Engineer: The target is a putative regulatory protein from Streptomyces: MPCRIAYSGQAEASLRALPRPRRTQTDTAVRSTIARDPYGHGSTAPRPRERDYREAALPGAQAVVVYYVSAPAALTITAVRLISL

The starting antibody Fv, numbered sequentially along each chain, is: VH: EVQLVESGGGLVQPGGSLRLSCAASGFTFSSYFMNWVRQAPGKGLEWVGEIQNKRYSYTTHYAESVKGRFTISRDDSKNSLYLQMNSLKTEDTAVYYCARGQDSPEDFLSDKRPNPPWGQGTTVTVSS VL: DIVMTQTPLSLSVTPGQPASISCKSSQSLKSKNVLNWLNWVLQKPGQSPQRLIYEASNRFSGVPDRFSGSGSGTDFTLKISRVEAEDVGVYYCMQDRDLPTFGQGTKLEIK

Backbone model:
């Protein structure tokens, strides 16, 4: 049962700056990995004492996302960073 | 308008106790971690401790310099943060600030993160 | 505890000129991927501290764009492209990757 996904204004602006194929690839990767298991798939807590603020690499999309798990089945992407190379 | 107002500072002898309060308004207090930060006269900032929100079971953390002597608590129904200071030492003399800690989920939706408020501070003097 | 070391501890700047403040941490502030848990804080004379930069390079709301942060890992820099009279005060770096710690502060004055 996948999490409901929202994007913050900052994260949405980052996605809109991408060509449509890259934008779709990133959103698909979020929905196929993080949404299904927000604490798995290489997800880490950048601040260990704040478990629900997460960071995860999306290798297939060459991106890193930062997100907050707000409820058992809901999360908000707060940043999208592209990995060059 | 976001506000934090500290109170309860004063003059106390070494070994004494004092309780500081911080009244919060203008934001959803219960969603945030809260911090105490102090500044001794003519010195820099020193973090004192934090208290987390209900989601994190109100867990507290303290700087080593105050651990075992200071206790942070909060009352979300009163939008209030507290610092109980026991076994006070002269090196505890400082201005004490309360500050909003980790951003809430609603802050993550902004184009820029809100600038977390700091209080005006309350002065604690520990002196014979 | 993570020790934060600032240089210089004091600087005097002619109005309109740039300023640069360095901050070095005793341990890496970088997350597994891309986040750096380094903040910059300003305390103007007679005022409470205010935050300027979070996550090494992001400005908080209301912070002028002449302030910029950079760096990763253990080495970080705050730059002011054109110093104004209102920029006087003490600048602190602060890490919050673990229990927060501050640098010693850098006093900025106008000469």
């Amino acid at each position: 049962m996948p999490c409901r996904i929202a994007y913050s204004g900052q994260a949405e602006a980052s996605l809109r700056a991408l060509p449509r194929p890259r934008r779709t690839q990133t959103d698909t990767a979020v929905r196929s990995t993080i949404a299904r298991d927000p604490y798995g798939h290489g997800s880490t807590a950048p601040r260990p004492r704040e478990r629900d603020y997460r960071e995860a690499a999306l290798p297939g999309a060459q991106a890193v996302v930062v997100y907050y798990v707000s409820a058992p089945a809901a999360l908000t992407i707060t940043a999208v960073r592209l990995i060059s190379l | 308008e976001v506000q934090l107002v500290e109170s309860g500072g004063g003059l106390v002898q070494p070994g004494g106790s004092l309780r500081l309060s911080c009244a919060a308004s203008g934001f959803t207090f219960s969603s945030y971690f809260m911090n105490w930060v102090r500044q001794a006269p003519g010195k820099g900032l020193e973090w004192v401790g934090e208290i987390q929100n209900k989601r994190y079971s109100y867990t507290t953390h303290y700087a080593e310099s105050v651990k075992g002597r200071f206790t942070i608590s909060r009352d979300d129904s009163k939008n209030s943060l507290y610092l109980q200071m026991n076994s006070l030492k002269t090196e505890d003399t400082a201005v004490y600030y309360c500050a909003r800690g980790q951003d809430s989920p609603e802050d993550f939706l902004s184009d820029k993160r809100p600038n977390p408020p700091w209080g005006q501070g309350t002065t604690v003097t520990v002196s014979s | 505890d993570i020790v934060m070391t600032q240089t210089p501890l004091s600087l005097s700047v002619t109005p309109g000129q740039p300023a640069s403040i360095s901050c070095k941490s005793s341990q890496s502030l970088k997350s597994k991927n891309v986040l750096n848990w380094l903040n910059w804080v300003l305390q103007k004379p007679g005022q409470s501290p205010q935050r300027l930069i979070y996550e090494a390079s992001n400005r908080f709301s209301g912070v002028p764009d002449r302030f910029s942060g950079s760096g990763s890992g253990t080495d970080f820099t705050l730059k002011i492209s054109r110093v104004e009279a209102e920029d006087v005060g003490v600048y602190y770096c602060m890490q919050d990757r673990d229990l927060p710690t501050f640098g010693q502060g850098t006093k900025l004055e106008i000469k």

Analyst: Every structure and every effect on binding here comes from computation, not experiment.

Engineer: Give a verdict on heavy-chain Pro105→Leu: tighter, looser, or the same binding?

Analyst: About the same, as predicted, so the starting design remains the incumbent. Proline rests against target Tyr68, and leucine keeps that contact while reaching target Ser70. Elsewhere, heavy-chain Tyr56 loses a hydrogen bond to target Asp52.

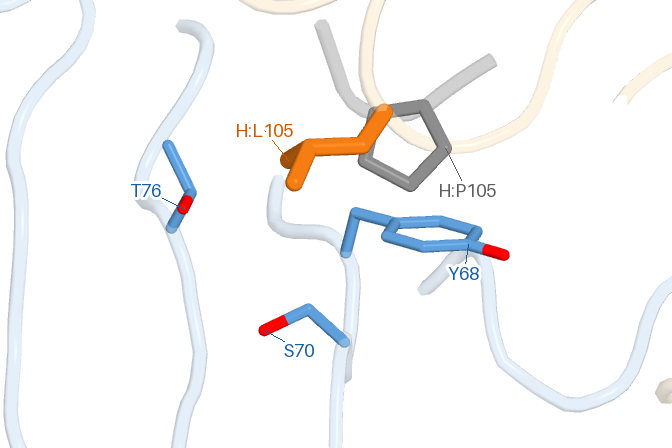
Heavy-chain Pro105→Leu, with the old side chain gray, the new one orange, and target Tyr68, Ser70 and Thr76 blue. Throughout, dashed lines are the polar contacts of just the one model drawn; only those that persist from model to model count as bonds in the text.

Engineer: Would light-chain Ser31→Met make the binder better?

Analyst: Probably not; it looks far worse in the prediction. Serine sits against target Pro46 and hydrogen-bonds to target Glu55. With methionine, no reliable binding pose emerges, perhaps because a long side chain cannot fit this small polar site.

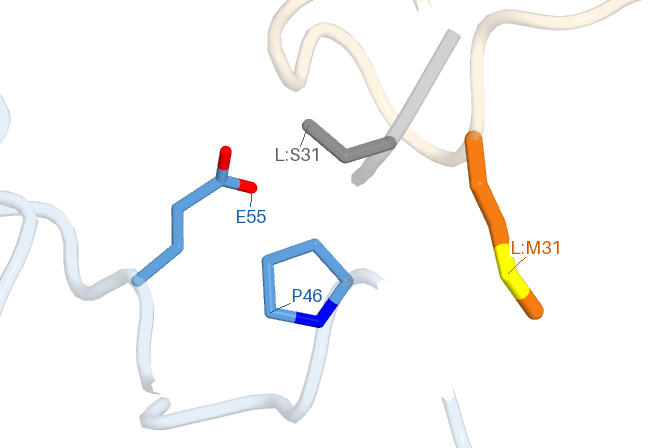
Light-chain Ser31→Met, overlaid on the earlier pose, beside target Pro46 and Glu55.

Engineer: Does heavy-chain Tyr56→Asn give better affinity than the incumbent has?

Analyst: Yes, predicted affinity is better, and this candidate becomes the incumbent. Tyrosine lies along target Glu50, Arg51 and Asp52, hydrogen-bonding to the last two, whereas asparagine only grazes Asp52. Neighboring heavy-chain Arg55 trades its bonds to the target backbone at Val69 and Ser70 for a bond to Tyr39 and contact with Ala71. That rearrangement may compensate, but the contacts do not clearly explain the gain.

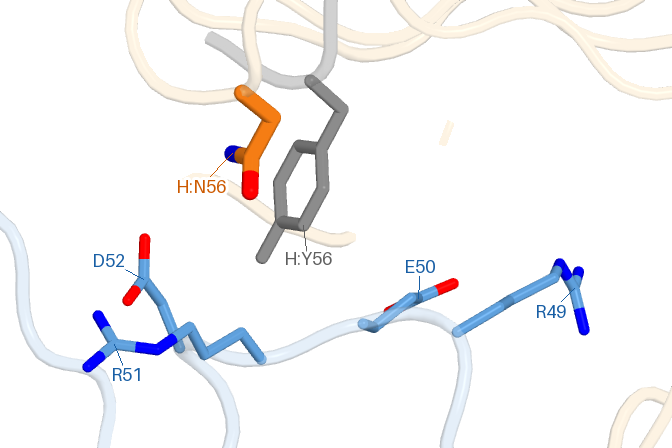
Heavy-chain Tyr56→Asn beside target Arg49, Glu50, Arg51 and Asp52.

Engineer: If we introduce light-chain Val34→Leu, should we expect the binder to improve?

Analyst: No, expect a steep decline. Valine nestles against target Val64 and Arg81 while its backbone bonds to target Glu55. The leucine candidate cannot be placed with confidence. Leucine is similarly hydrophobic but branches farther from the backbone, so shape may be the issue.

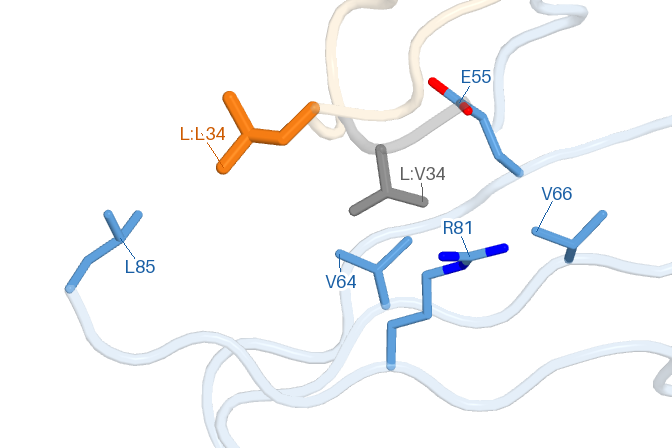
Light-chain Val34→Leu among target Glu55, Val64, Val66 and Arg81.

Engineer: Do heavy-chain Glu50→Arg and Asp111→Asn, with light-chain Asn33→Thr, compromise recognition of the target?

Analyst: No, predicted recognition is essentially unaffected, and the incumbent stays. Reversing the charge at heavy-chain 50 switches its salt bridge from target Arg49 to target Glu50, and heavy-chain Asn111 settles against target Gly9, which aspartate only brushes. Light-chain Thr33 keeps a side-chain bond to target Glu55, while the backbone bonds to that glutamate pass from light-chain 33 and 34 to Lys32. These exchanges may roughly cancel.

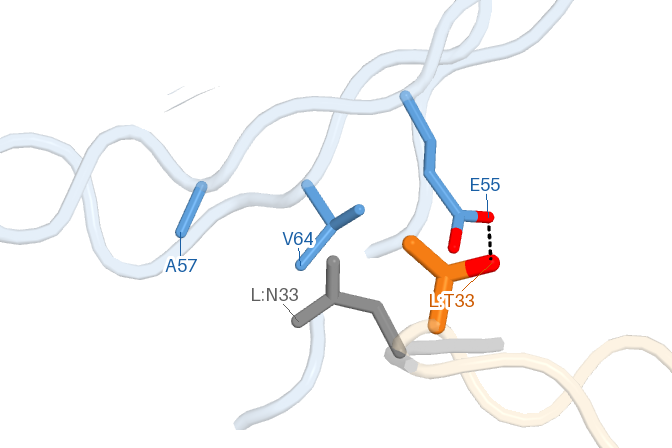
Light-chain Asn33→Thr beside target Glu55, Ala57 and Val64.

Engineer: What is the verdict on heavy-chain Gln52→Tyr with light-chain Leu35→Asn and Asp96→Ala: tighter, looser, or the same?

Analyst: Much looser, by prediction, with no dependable pose. In the incumbent, the glutamine bonds to the backbone of target Arg49, the leucine contacts target Pro46, Glu55 and Val66, and the aspartate pairs with target Arg47. All three sites change together, so the blame cannot be divided.

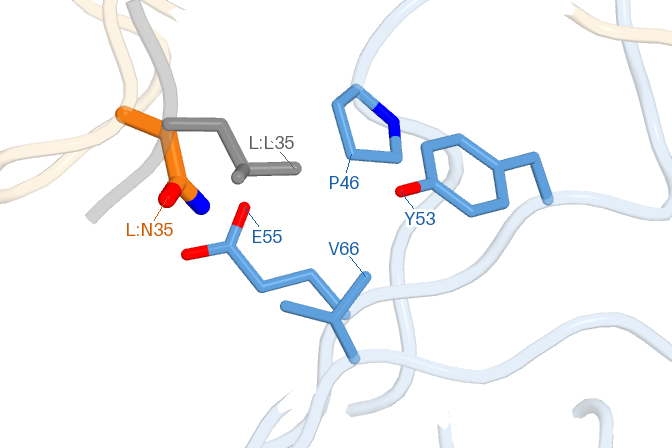
Light-chain Leu35→Asn, overlaid on the earlier pose, with target Pro46, Tyr53, Glu55 and Val66.

Engineer: Would light-chain Asp96→Tyr alone make the binder better?

Analyst: Probably not; the prediction is far worse. Aspartate lies against target Arg47 and forms a salt bridge with it. Tyrosine removes the charge and adds bulk, and either could explain why no convincing complex emerges.

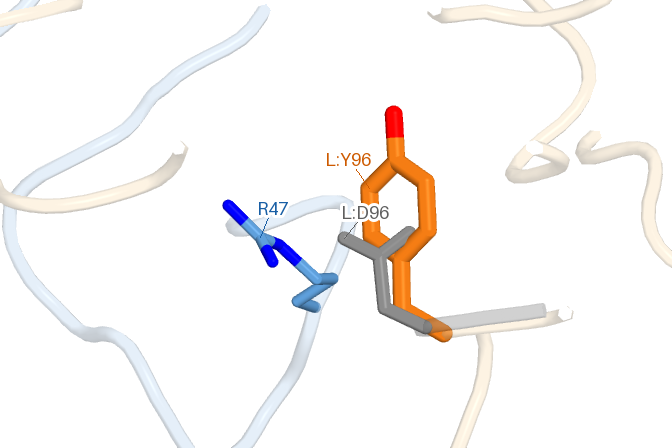
Light-chain Asp96→Tyr, overlaid on the earlier pose, beside target Arg47.

Engineer: Does heavy-chain Ser110→Arg, with light-chain Ser31→Asp and Arg97→Tyr, give better affinity than the incumbent has?

Analyst: No, predicted affinity is far poorer, and the pose is uncertain. Heavy-chain Ser110 only skims target Gly9 and Gln10, but light-chain Arg97 bonds to the backbone of target Pro46, and light-chain Ser31 to target Glu55. Aspartate beside that glutamate could be repelled, though this candidate does not isolate the effect.

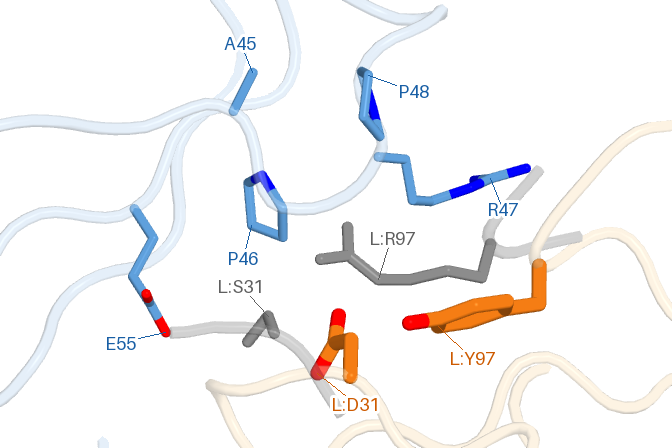
Light-chain Arg97→Tyr and Ser31→Asp near target Pro46, Arg47 and Glu55.

Engineer: If we introduce heavy-chain Arg55→Glu and Asp111→Ser, with light-chain Asn33→Ser, should we expect improvement?

Analyst: No, expect a large decline, without a trustworthy pose. Heavy-chain Arg55 forms a salt bridge with target Asp52, so glutamate would bring like charges together. That is only one suspect: light-chain Asn33 also bonds to target Glu55 and contacts target Val64. Heavy-chain Asp111 has little contact to lose.

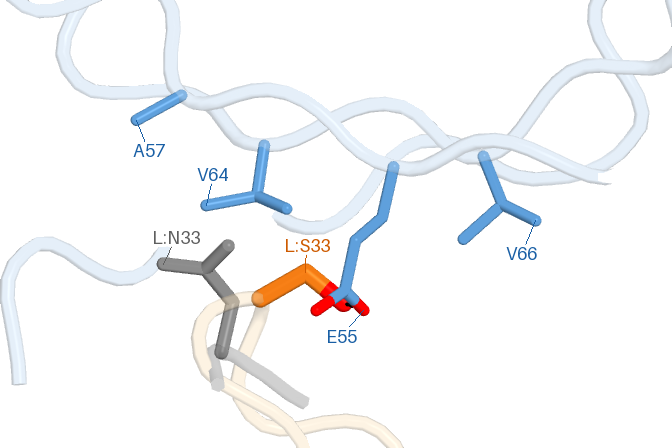
Light-chain Asn33→Ser near target Glu55, Ala57, Val64 and Val66.

Engineer: Does light-chain Trp37→Phe compromise recognition of the target?

Analyst: No, predicted recognition improves greatly, making this the new incumbent. Both rings lie against target Pro46, Arg47 and Tyr53, so the contacts alone do not explain it. Possibly the smaller ring covers the same surface with less crowding.

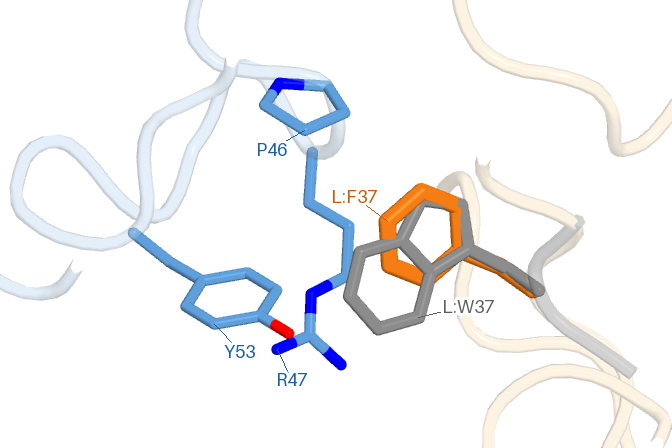
Light-chain Trp37→Phe beside target Pro46, Arg47 and Tyr53.

Engineer: Give a verdict on light-chain Ser31→Asn: tighter, looser, or the same?

Analyst: Far looser, in the prediction. Like serine, asparagine touches target Pro46 and bonds to target Glu55. However, light-chain Val34 and Leu35 lose their backbone bonds to that glutamate, and light-chain Phe37 loses contact with target Tyr53. Even a modestly larger side chain seems to disturb the surrounding loop, which fits the methionine and aspartate candidates too.

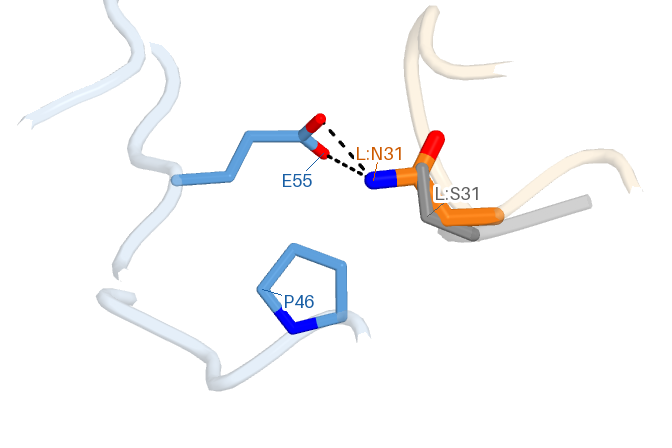
Light-chain Ser31→Asn beside target Pro46 and Glu55.

Engineer: Would heavy-chain Asn56→Tyr, with light-chain Asn33→Phe and Asp98→Gln, make the binder better?

Analyst: Probably, yes; the prediction improves, and all three mutations carry forward. Light-chain Phe33 keeps the backbone bond to target Glu55 and contact with Val64, and spreads onto target Ala56 and Ala57. Heavy-chain Tyr56 regains contact with target Glu50 and bonds to Asp52, while light-chain Gln98 preserves a backbone bond to target Arg49. The added nonpolar coverage is a plausible cause, but no mutation can take sole credit.

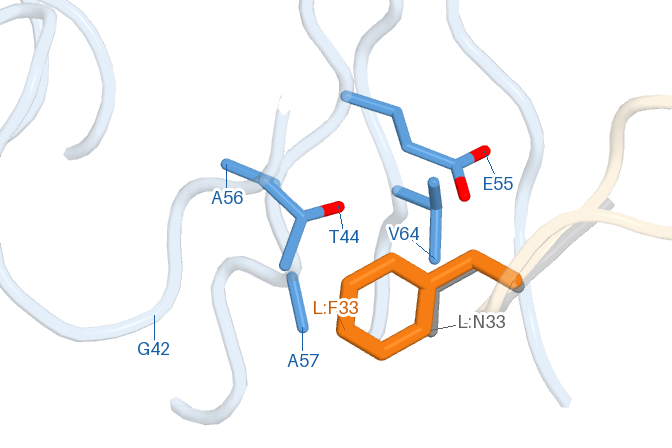
Light-chain Asn33→Phe among target Glu55, Ala56, Ala57 and Val64.

Engineer: Does light-chain Arg97→Gln give better affinity than the incumbent has?

Analyst: No, computed affinity is about equal, so arginine stays. Glutamine gives up the bond to the backbone of target Pro46 and only brushes target Pro46, Arg47 and Arg49. That bond apparently contributes little.

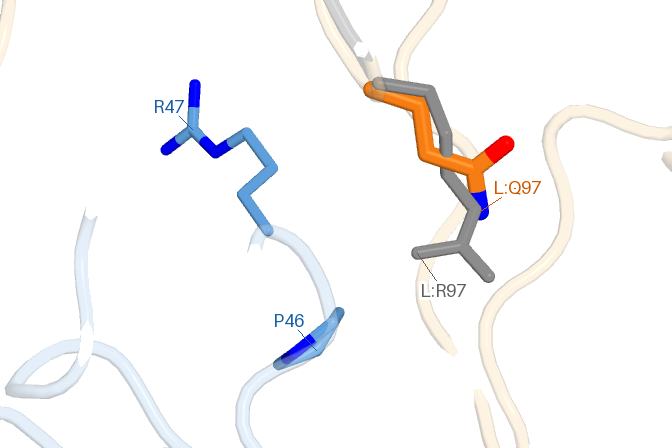
Light-chain Arg97→Gln near target Pro46 and Arg47.

Engineer: If we introduce heavy-chain Phe108→Tyr, Leu109→Phe and Asp111→Asn, should we expect improvement?

Analyst: No, expect no meaningful change; the incumbent holds. The tyrosine keeps target Tyr68 and Thr78 but loses Tyr53, and the new phenylalanine adds target Ala6 and Ser8 to Thr76. Both gain backbone bonds to target Gly9, while heavy-chain 111 remains peripheral. Heavy-chain Tyr56 loses a bond to target Asp52. Broader contact need not mean a better interface.

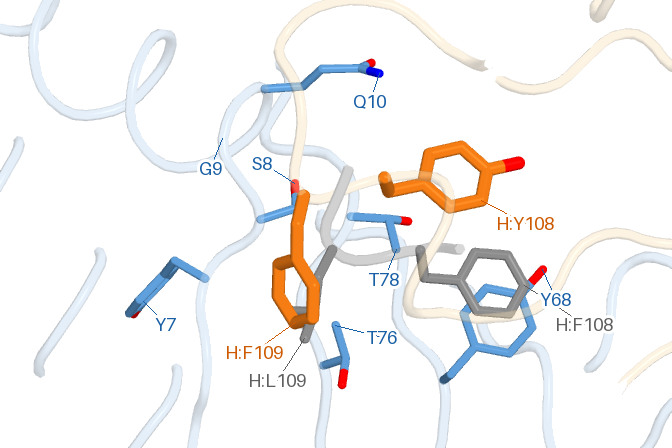
Heavy-chain Phe108→Tyr and Leu109→Phe near target Ser8, Gly9, Tyr68, Thr76 and Thr78.

Engineer: Does light-chain Phe37→Trp compromise recognition in this incumbent?

Analyst: Yes, predicted recognition is compromised, so phenylalanine stays. Tryptophan meets the same target Pro46, Arg47 and Tyr53, but light-chain Leu35 shifts from target Tyr53 to Pro46, and light-chain Arg97 loses its bond to the target backbone. The smaller ring is thus favored in both backgrounds, perhaps because it leaves its neighbors room.

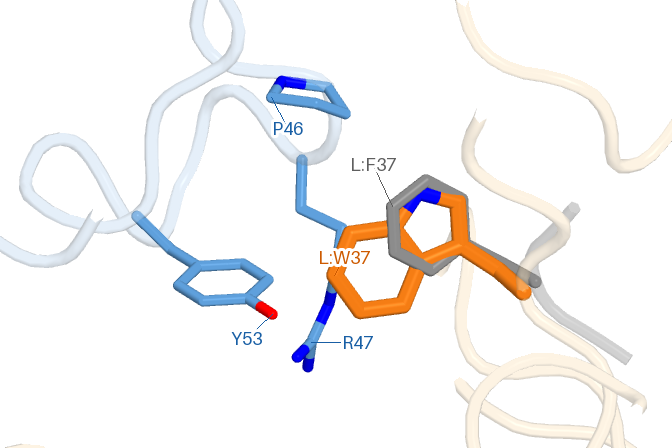
Light-chain Phe37→Trp beside target Pro46, Arg47 and Tyr53.

Engineer: What is the verdict on light-chain Leu35→Trp, Phe37→Gln and Leu99→Gln: tighter, looser, or the same?

Analyst: Much looser, as modelled, and the pose moves. Where light-chain Leu35 meets target Tyr53 and Val66, tryptophan finds no stable partner. Light-chain Gln37 keeps target Pro46 and Arg47 but loses Tyr53, and light-chain Gln99 scarcely reaches target Arg49, which leucine leans on. The combined loss of packing probably matters.

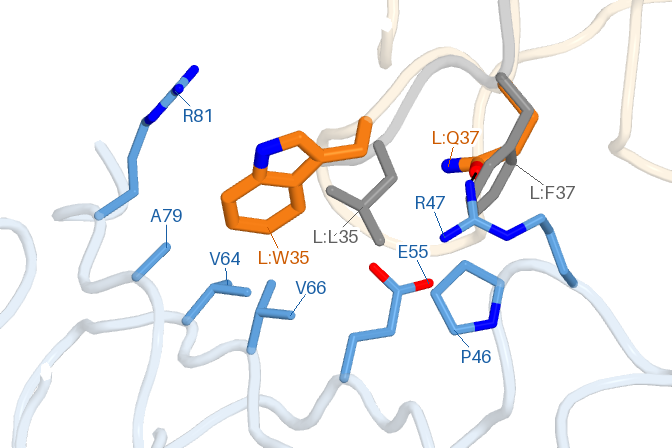
Light-chain Leu35→Trp and Phe37→Gln near target Pro46, Arg47, Glu55 and Val66.

Engineer: Would light-chain Leu35→Tyr alone make the binder better?

Analyst: Probably not; it is predicted to be far worse. Tyrosine keeps target Val66 but exchanges Tyr53 for Pro46. Farther away, heavy-chain Gln52 and His61 both lose hold of target Arg49, suggesting that a poor fit here unsettles the other chain too.

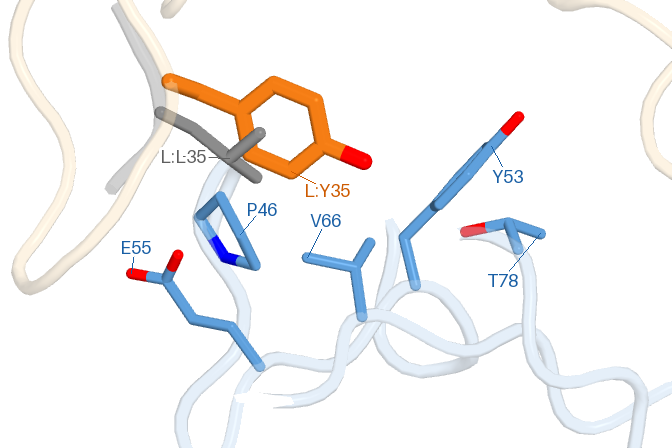
Light-chain Leu35→Tyr among target Pro46, Tyr53, Glu55 and Val66.

Engineer: Does heavy-chain Gln102→Asp, with light-chain Val34→Tyr and Leu99→Trp, give better affinity than the incumbent has?

Analyst: No, predicted affinity is poorer. The tyrosine retains valine's contacts and adds target Val66, and the tryptophan stays on target Arg49, although heavy-chain His61 leaves it. The aspartate loses glutamine's faint contact with target Glu50. Neighboring heavy-chain Asp103 gains a salt bridge to target Arg47 but also approaches the like charge of target Glu50. No single cause stands out.

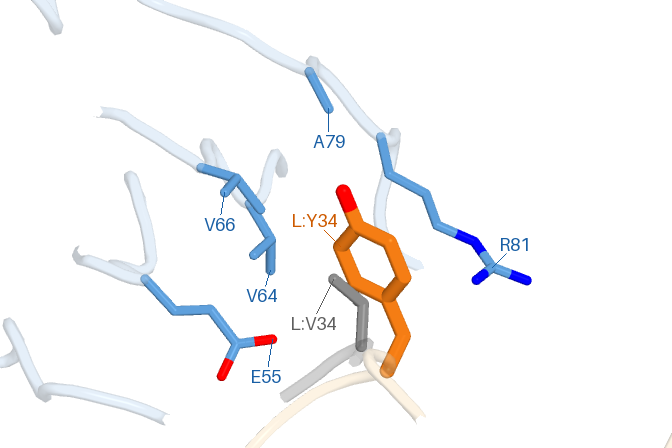
Light-chain Val34→Tyr among target Glu55, Val64, Val66 and Arg81.

Engineer: Which design is best overall?

Analyst: The incumbent, predicted to be far better than the start. It carries light-chain Asn33→Phe, Trp37→Phe and Asp98→Gln, with heavy-chain 56 back at tyrosine: VH: EVQLVESGGGLVQPGGSLRLSCAASGFTFSSYFMNWVRQAPGKGLEWVGEIQNKRYSYTTHYAESVKGRFTISRDDSKNSLYLQMNSLKTEDTAVYYCARGQDSPEDFLSDKRPNPPWGQGTTVTVSS VL: DIVMTQTPLSLSVTPGQPASISCKSSQSLKSKFVLNFLNWVLQKPGQSPQRLIYEASNRFSGVPDRFSGSGSGTDFTLKISRVEAEDVGVYYCMQDRQLPTFGQGTKLEIK

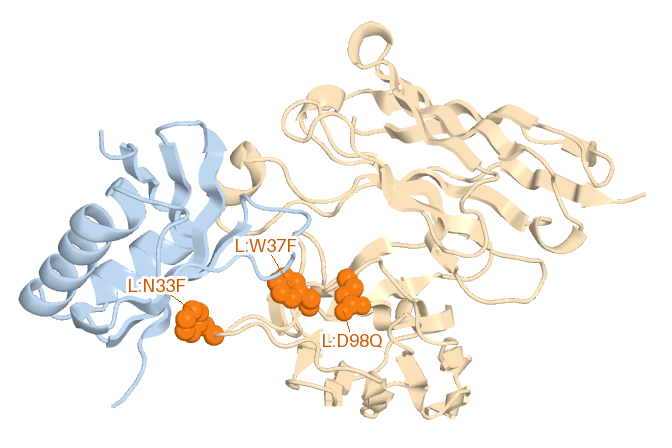
The final complex, with the target pale blue, the binder pale orange, and side chains that differ from the start as orange spheres.

Engineer: What does this target want from a binder?

Analyst: The predictions favor a light-chain CDR1 fitted closely around target Glu55, with small, hydrogen-bonding Ser31 and aliphatic Val34 and Leu35. Phenylalanine at light-chain 37, against target Pro46, Arg47 and Tyr53, is the clearest single gain. Phenylalanine at light-chain 33 appears to suit target Ala56, Ala57 and Val64, though its support comes from a combination.

They also favor keeping light-chain Asp96 opposite target Arg47 and, less certainly, heavy-chain Arg55 opposite target Asp52 and heavy-chain Gln52 at the backbone of target Arg49. Light-chain 97 and heavy-chain 105, 108 and 109 look more tolerant. Avoid enlarging light-chain 31, reshaping light-chain 34 or 35, restoring tryptophan at light-chain 37, or removing a salt bridge without offering another.